# Side-chain changes in a nanobody against an MmcQ/YjbR family protein

The target is an MmcQ/YjbR family DNA-binding protein from Maricaulaceae.

Target sequence: MSVLNGWPELRAFALALDLPKVEDSVSWGNPGLKAHGKLWTWWAPQEYADAPVFKVAAEEREFLLEAAPDAFFITDHHRPYGLILMRPEAFDPDWARSNLFRVWRQQAPRRFLKDWDEQNADRLKEFGYDNTP

Starting nanobody, numbered sequentially along the chain: EVQLVESGGGTVQPGGSLRLSCEVSGTILFIYAMGWDRQAPGKQRELVATISFLGNTKYADSVKGRFAISRDKDKNTVYLEMNNLKPEDTAVYYCDVVYTDSVSGGYRRSWGQGTQVTVSS

In silico complex, binder last:
Amino acid sequence: MSVLNGWPELRAFALALDLPKVEDSVSWGNPGLKAHGKLWTWWAPQEYADAPVFKVAAEEREFLLEAAPDAFFITDHHRPYGLILMRPEAFDPDWARSNLFRVWRQQAPRRFLKDWDEQNADRLKEFGYDNTP
Amino acid sequence: EVQLVESGGGTVQPGGSLRLSCEVSGTILFIYAMGWDRQAPGKQRELVATISFLGNTKYADSVKGRFAISRDKDKNTVYLEMNNLKPEDTAVYYCDVVYTDSVSGGYRRSWGQGTQVTVSS
């Protein structure tokens, strides 16, 4: 468990994953990163939460909010979307790394992933994807 | 693809203690939580205890103060210490895990085959 001191630290964390097709973004004045041209992770401004935002499936979000309310929360602004926020003072790098890699893959074109997986088997194992037949 | 192996069940007298354990292995990307459900004859399966990846625990009201759940992250093993056992605790106890599957990346929940706990005078 760690503490994030704002967007620059979230950005540094995400970029350290060393994944292609990641670029800086500013949406509605909020700093963030895109993966494969789609919003990936960003920092919600003080008027909502002053916290990192991640994409997540609905069942996963409801579980995290119930099971780990000290680390995860949601605002009315973010609830209509597949999003969750993490409290900066209770940042979990293992979860964040797993989530960011999974979302990066979900946002990628299928052909890109096929080619990337063939060339990056070591990286797949590093992230826990060891599924070759 | 995911295997959950329970052990530690058995027969004890009222007031006795048991320690259940469950080791989880297989195609797991990230474990969100581990826990225990139980099912008594003729009843629906109910949650007994759960522990999240951050160490947060939850218990059924009927077992609070008597049962303690814990986890060994290095071994992907969850334990249930059961103290002051009562006849109404008699049930098959199932280990469960909430995880992301390393094959699909999908959010999953899986249960073990169960271990019998019998509390009889």
């Amino acid at each position: 468990m760690s503490v994030l001191n704002g967007w620059p630290e979230l950005r540094a964390f995400a970029l350290a994953l060393d994944l292609p097709k990641v670029e800086d973004s500013v949406s509605w004045g909020n700093p963030g990163l895109k993966a494969h041209g789609k919003l990936w992770t960003w920092w919600a401004p003080q008027e909502y939460a002053d916290a990192p935002v991640f994409k997540v499936a609905a069942e996963e979000r409801e579980f995290l909010l119930e099971a780990a309310p000290d680390a995860f929360f949601i605002t009315d602004h973010h609830r209509p979307y597949g999003l969750i926020l993490m409290r900066p003072e209770a940042f979990d790098p293992d979860w964040a790394r797993s989530n960011l890699f999974r979302v990066w893959r979900q946002q990628a074109p299928r052909r890109f992933l096929k080619d990337w997986d063939e060339q990056n088997a070591d990286r797949l194992k590093e992230f826990g994807y060891d599924n070759t037949p | 693809e995911v295997q959950l192996v329970e052990s530690g069940g058995g027969t004890v007298q009222p007031g006795g203690s048991l320690r259940l354990s469950c080791e989880v292995s297989g195609t797991i990307l990230f474990i969100y939580a581990m826990g225990w459900d139980r099912q008594a004859p003729g009843k629906q399966r109910e949650l007994v205890a759960t522990i999240s990846f951050l160490g947060n625990t939850k218990y059924a009201d009927s077992v609070k103060g008597r049962f303690a759940i814990s986890r060994d992250k290095d071994k992907n093993t969850v334990y249930l210490e059961m103290n002051n056992l009562k006849p109404e605790d008699t049930a098959v106890y199932y280990c469960d895990v909430v995880y992301t599957d390393s094959v699909s990346g999908g959010y999953r929940r899986s249960w073990g085959q169960g271990t019998q706990v019998t509390v009889s005078s």

Every structure below, and every gain, loss or tie in binding, is computed rather than measured.

## Step 1: A33F

With A33F in CDR1, the binder is predicted to outperform the starting design. Its Ala33 rests against target Phe63, whereas the larger Phe33 reaches target Glu66 and Ala67.

Nearby, binder Ser52 gains a hydrogen bond to the backbone of target Ala67, binder Phe53 trades target Trp95 for Ala67 and Ala68, and binder Phe30 leaves target Ser98. A closer fit around the end of this target helix probably explains the gain. This variant becomes the incumbent, the design on which the next change is made.

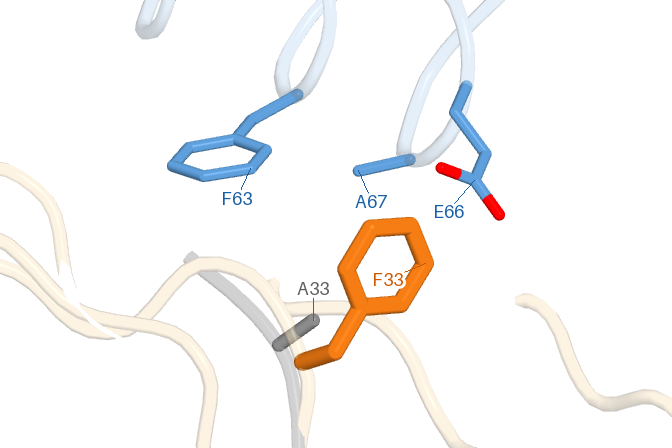
A33F beside target Phe63, Glu66 and Ala67, with the old side chain gray, the new one orange and target residues blue. These views use one predicted model apiece and draw its polar contacts as dashes; some don't hold up in repeat predictions, and the text doesn't count them.

## Step 2: F33Y

For the F33Y variant, the modelled interface binds far worse than the incumbent's. Binder Phe33 lies against target Glu66 and Ala67, but with tyrosine no reliable binding arrangement emerges. The only addition is a hydroxyl, which may lack room or a hydrogen-bond partner. The binder keeps Phe33.

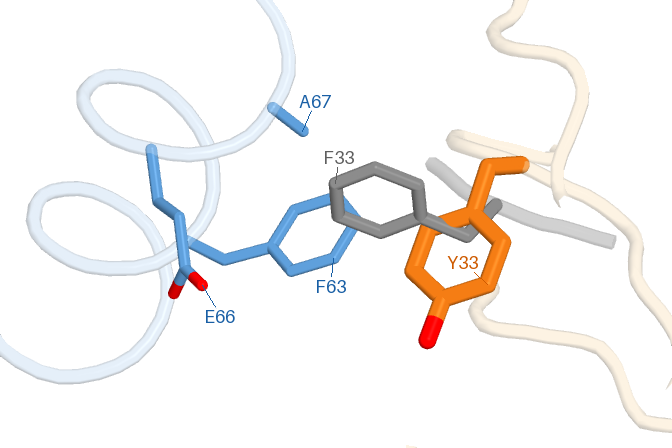
F33Y beside target Phe63, Glu66 and Ala67.

## Step 3: F30R and S52I

Together, F30R in CDR1 and S52I in CDR2 sharply reduce predicted target engagement. In the incumbent, Phe30 leans on target Trp95 and Ser52 hydrogen-bonds to the backbone of target Ala67. The variant cannot be placed with confidence. Arginine puts a charge where an aromatic ring was, and isoleucine replaces a small donor with nonpolar bulk. Either could be responsible, and neither is kept.

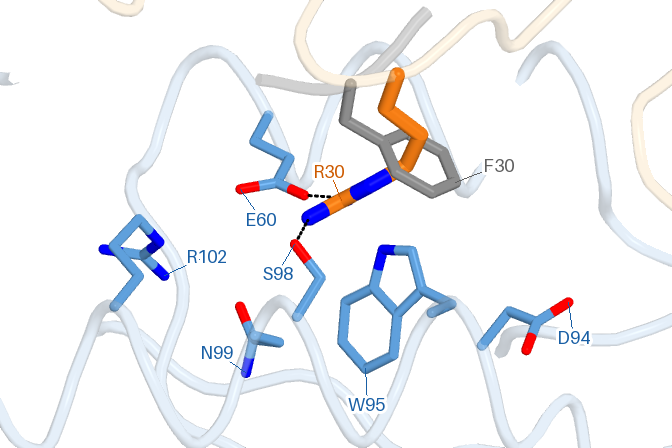
F30R near target Asp94, Trp95, Ser98 and Arg102.

## Step 4: Y32V

With Y32V in CDR1, predicted binding suffers. Binder Tyr32 hydrogen-bonds to target Glu60 and lies against Glu60, Phe63 and Leu64 on the target helix. Short, nonpolar valine cannot make that bond and probably covers less surface, though the variant's position is uncertain. The incumbent stands.

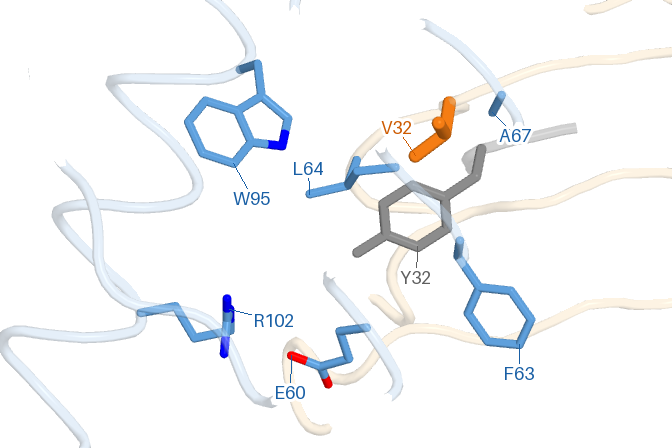
Y32V near target Glu60, Phe63, Leu64 and Trp95.

## Step 5: I28T and Y107F

For the variant with I28T in CDR1 and Y107F in CDR3, computed affinity holds roughly steady. Binder residue 28 only grazes target Gly128 in either form. Binder Phe107 still meets target Glu59, Glu60 and Phe63, but gives up tyrosine's contact with Ala57 and its hydrogen bond to Glu60.

Other contacts shift too, and binder Ser52 loses its hold on target Ala67. The tie suggests that the ring at binder position 107 matters more than the hydroxyl. Neither change is carried forward.

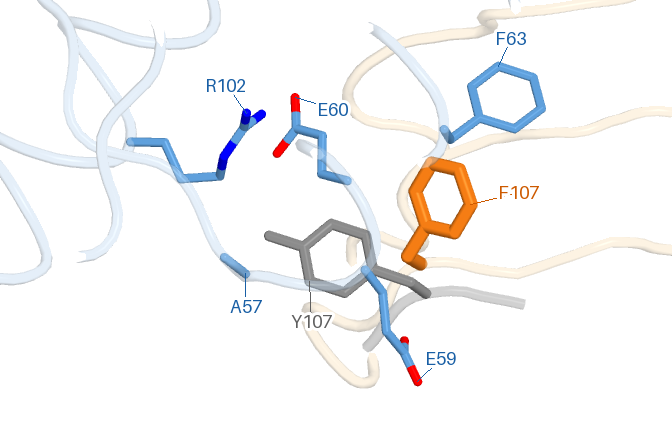
Y107F beside target Ala57, Glu59, Glu60 and Phe63.

## Step 6: T27N and F30N

Under T27N and F30N, both in CDR1, predicted binding deteriorates badly against the incumbent, and no dependable complex emerges. Binder Thr27 merely brushes target Thr132, while binder Phe30 sits against target Trp95. Replacing that ring with a small polar amide is the likelier cause, although the pair does not isolate it. Both changes are dropped.

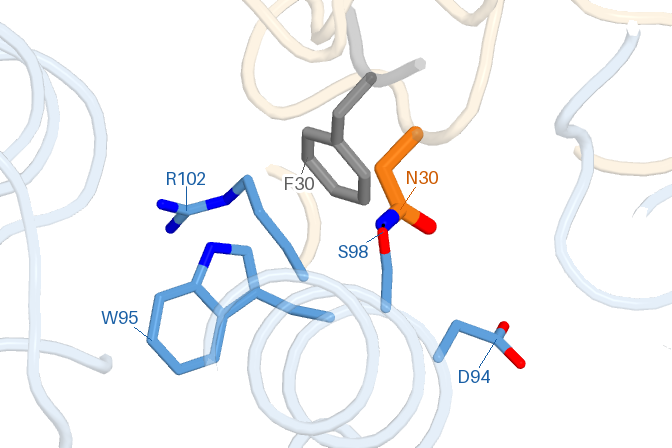
F30N near target Asp94, Trp95, Ser98 and Arg102.

## Step 7: L29F and F33S

With L29F and F33S in CDR1, the binder is expected to underperform the incumbent. Its Phe29 keeps leucine's contact with target Tyr129 and adds target Phe101 and Arg102. Its Ser33 touches target Phe63 instead of Glu66 and Ala67, and the CDR2 contacts gained in step 1 disappear.

Those losses plausibly outweigh the additions, which also include a hydrogen bond from binder Tyr32 to target Trp95. The incumbent stays.

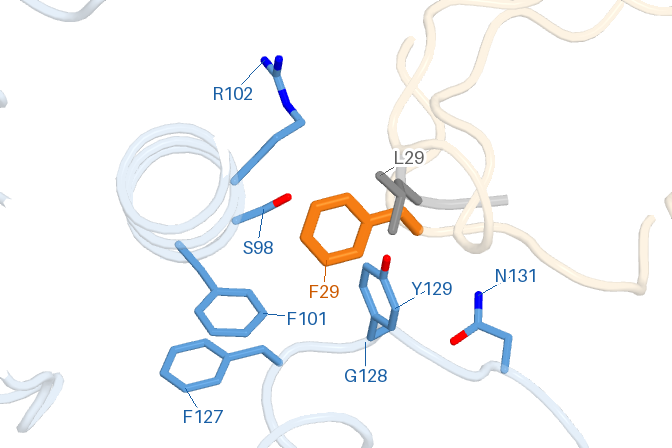
L29F near target Phe101, Arg102 and Tyr129.

## Step 8: Y32N and L54S

For the variant pairing Y32N with L54S in CDR2, the interface is predicted to bind far worse. The incumbent's Tyr32 covers target Glu60, Phe63 and Leu64, and its Leu54 meets target Met1, Ala68 and Asp92. Two smaller polar residues probably strip away nonpolar packing, but the variant's structure is too uncertain to confirm this. Both are discarded.

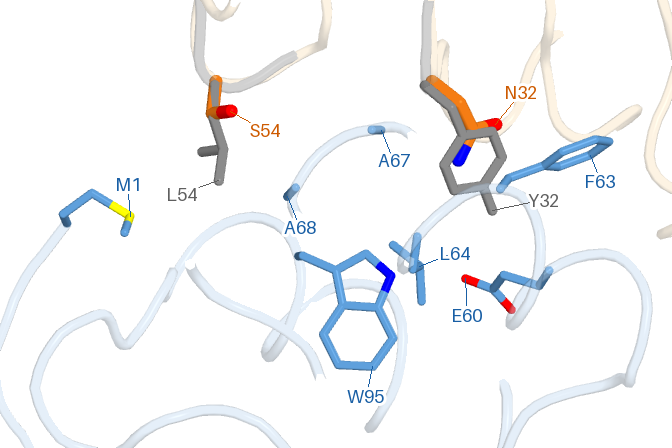
Y32N and L54S laid onto the earlier design's pose, near target Met1, Glu60, Phe63, Leu64 and Ala68.

## Step 9: Y32K

Y32K greatly reduces predicted engagement relative to the incumbent. Lysine might seem a natural partner for target Glu60, yet the binder finds no convincing placement. A flexible, charged chain apparently cannot replace a ring lying against target Phe63 and Leu64. The binder keeps Tyr32.

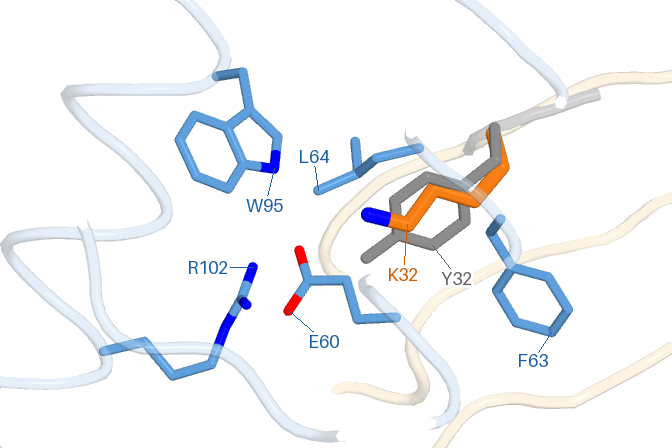
Y32K laid onto the earlier design's pose, near target Glu60, Phe63 and Leu64.

## Step 10: L29A and L54I

With L29A and L54I, predicted binding improves. Binder Ala29 still touches target Tyr129, and its backbone now hydrogen-bonds to target Ser98, which binder Phe30 also reaches. Binder Ile54 keeps target Met1 and Ala68 but leaves Asp92.

The smaller alanine may let CDR1 settle closer, though the credit cannot be divided between the changes. Both enter the new incumbent.

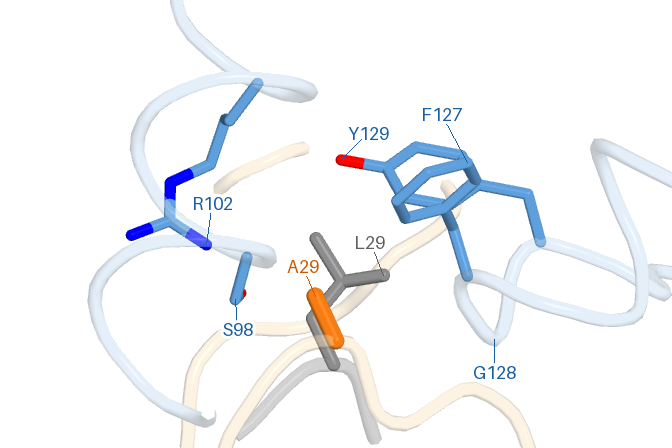
L29A near target Ser98, Gly128 and Tyr129.

## Step 11: Y32L

For the Y32L variant, computed affinity declines steeply. Binder Leu32 still touches target Glu60 and Phe63 but lacks tyrosine's hydrogen bond and its reach to target Leu64. Binder Phe33 also leaves target Glu66 and Ala67, and binder Ser52 loses its hydrogen bond.

New contacts with target Asp94 and Trp95 do not compensate, so hydrophobicity alone seems insufficient here. The incumbent is unchanged.

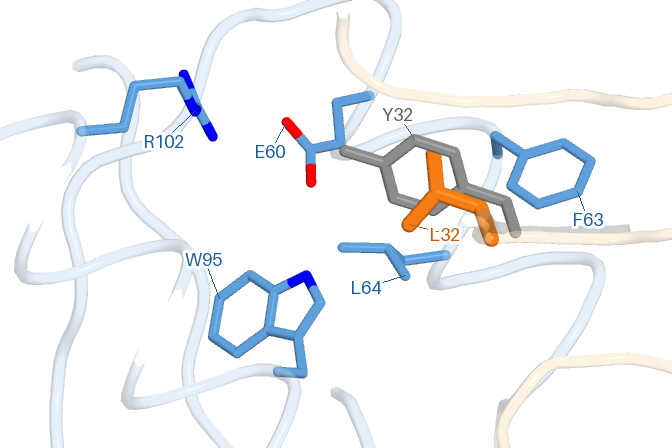
Y32L beside target Glu60, Phe63 and Leu64.

## Step 12: Y32F and F33S

Under Y32F and F33S, modelled binding falls far below the incumbent's. Binder Phe32 preserves the ring contacts but cannot hydrogen-bond to target Glu60. Binder Ser33 again touches target Phe63 in place of Glu66 and Ala67, and the hydrogen bonds from binder Ala29 and Ser52 vanish. The missing hydroxyl and the missing ring may both contribute. Neither change is kept.

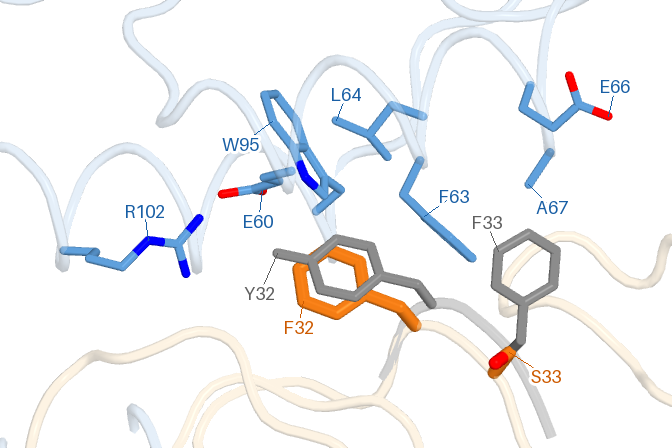
Y32F and F33S beside target Glu60, Phe63, Leu64, Glu66 and Ala67.

## Step 13: T100A

With T100A in CDR3, the binder is predicted to outperform the incumbent. Its Thr100 only skims target Arg102, and Ala100 makes no consistent target contact. Elsewhere, binder Phe53 loses target Ala68. These contacts do not explain the gain. The variant becomes the incumbent.

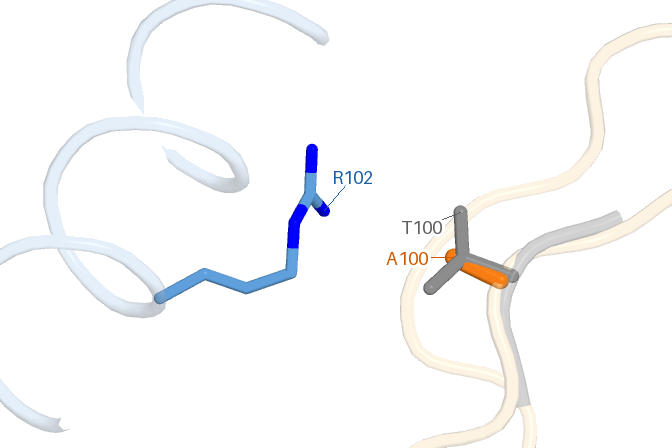
T100A near target Arg102.

## Step 14: I54W and N56L

For the variant with I54W and N56L in CDR2, the interface is expected to bind far worse, and its geometry is unresolved. In the incumbent, Ile54 rests on target Met1 and Ala68, while Asn56 hydrogen-bonds to the backbone of target Ala67. Tryptophan may be too bulky, and leucine's side chain cannot supply that bond. Both are set aside.

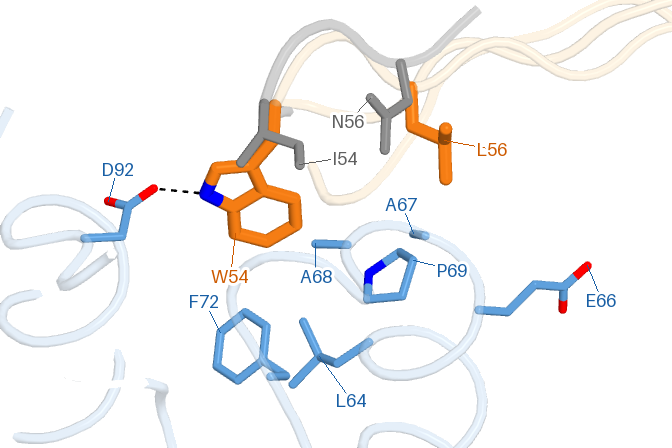
I54W and N56L near target Glu66, Ala67, Ala68, Pro69 and Asp92.

## Step 15: S52L and G105D

S52L, combined with G105D in CDR3, strongly reduces predicted engagement and leaves no trustworthy complex. Binder Ser52 hydrogen-bonds to the backbone of target Ala67, so leucine, like isoleucine earlier, removes a donor and may crowd the site. Binder Gly105 has no consistent target contact, but aspartate could alter the loop's shape or charge. The incumbent remains.

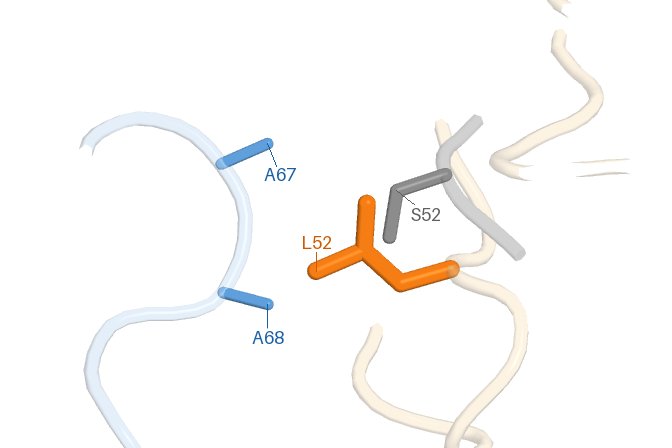
S52L beside target Ala67 and Ala68.

## The resulting design

The best design is the incumbent from step 13. It carries L29A, A33F, L54I and T100A, is predicted to bind far better than the start, and has a confidently modelled interface.

Final sequence: EVQLVESGGGTVQPGGSLRLSCEVSGTIAFIYFMGWDRQAPGKQRELVATISFIGNTKYADSVKGRFAISRDKDKNTVYLEMNNLKPEDTAVYYCDVVYADSVSGGYRRSWGQGTQVTVSS

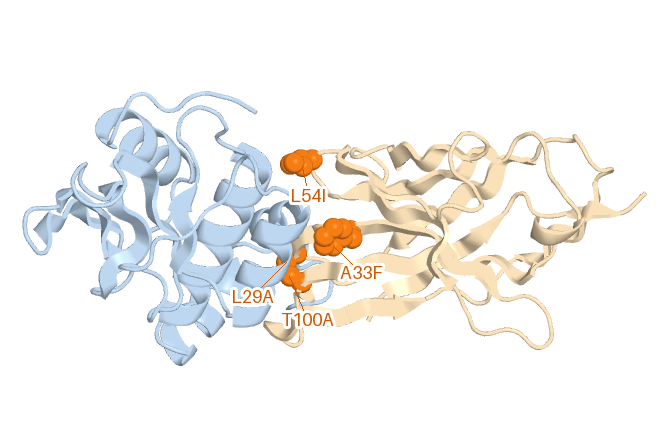
The whole final complex, with the target pale blue, the binder pale orange and side chains that differ from the start as orange spheres.

## What this target wants from a binder

The predictions favor aromatic side chains along the target helix from Glu59 to Ala67. Binder position 32 does best with tyrosine, which combines ring packing with a hydrogen bond to target Glu60. Binder position 33 favors phenylalanine, while 107 appears to accept either ring.

At the helix's end, the favored design keeps small polar donors, Ser52 and Asn56, on the backbone of target Ala67, with nonpolar Phe53 and Ile54 packing nearby. Its Lys58, never varied, forms a salt bridge with target Glu66. It also keeps Phe30 against target Trp95 and has alanine at 29 and 100.

The predictions argue against tyrosine at binder position 33 and aliphatic or charged replacements at 32. On the weaker evidence of paired changes, they also discourage polar residues at 30, serine at 33, nonpolar bulk at 52 or 56, and serine or tryptophan at 54.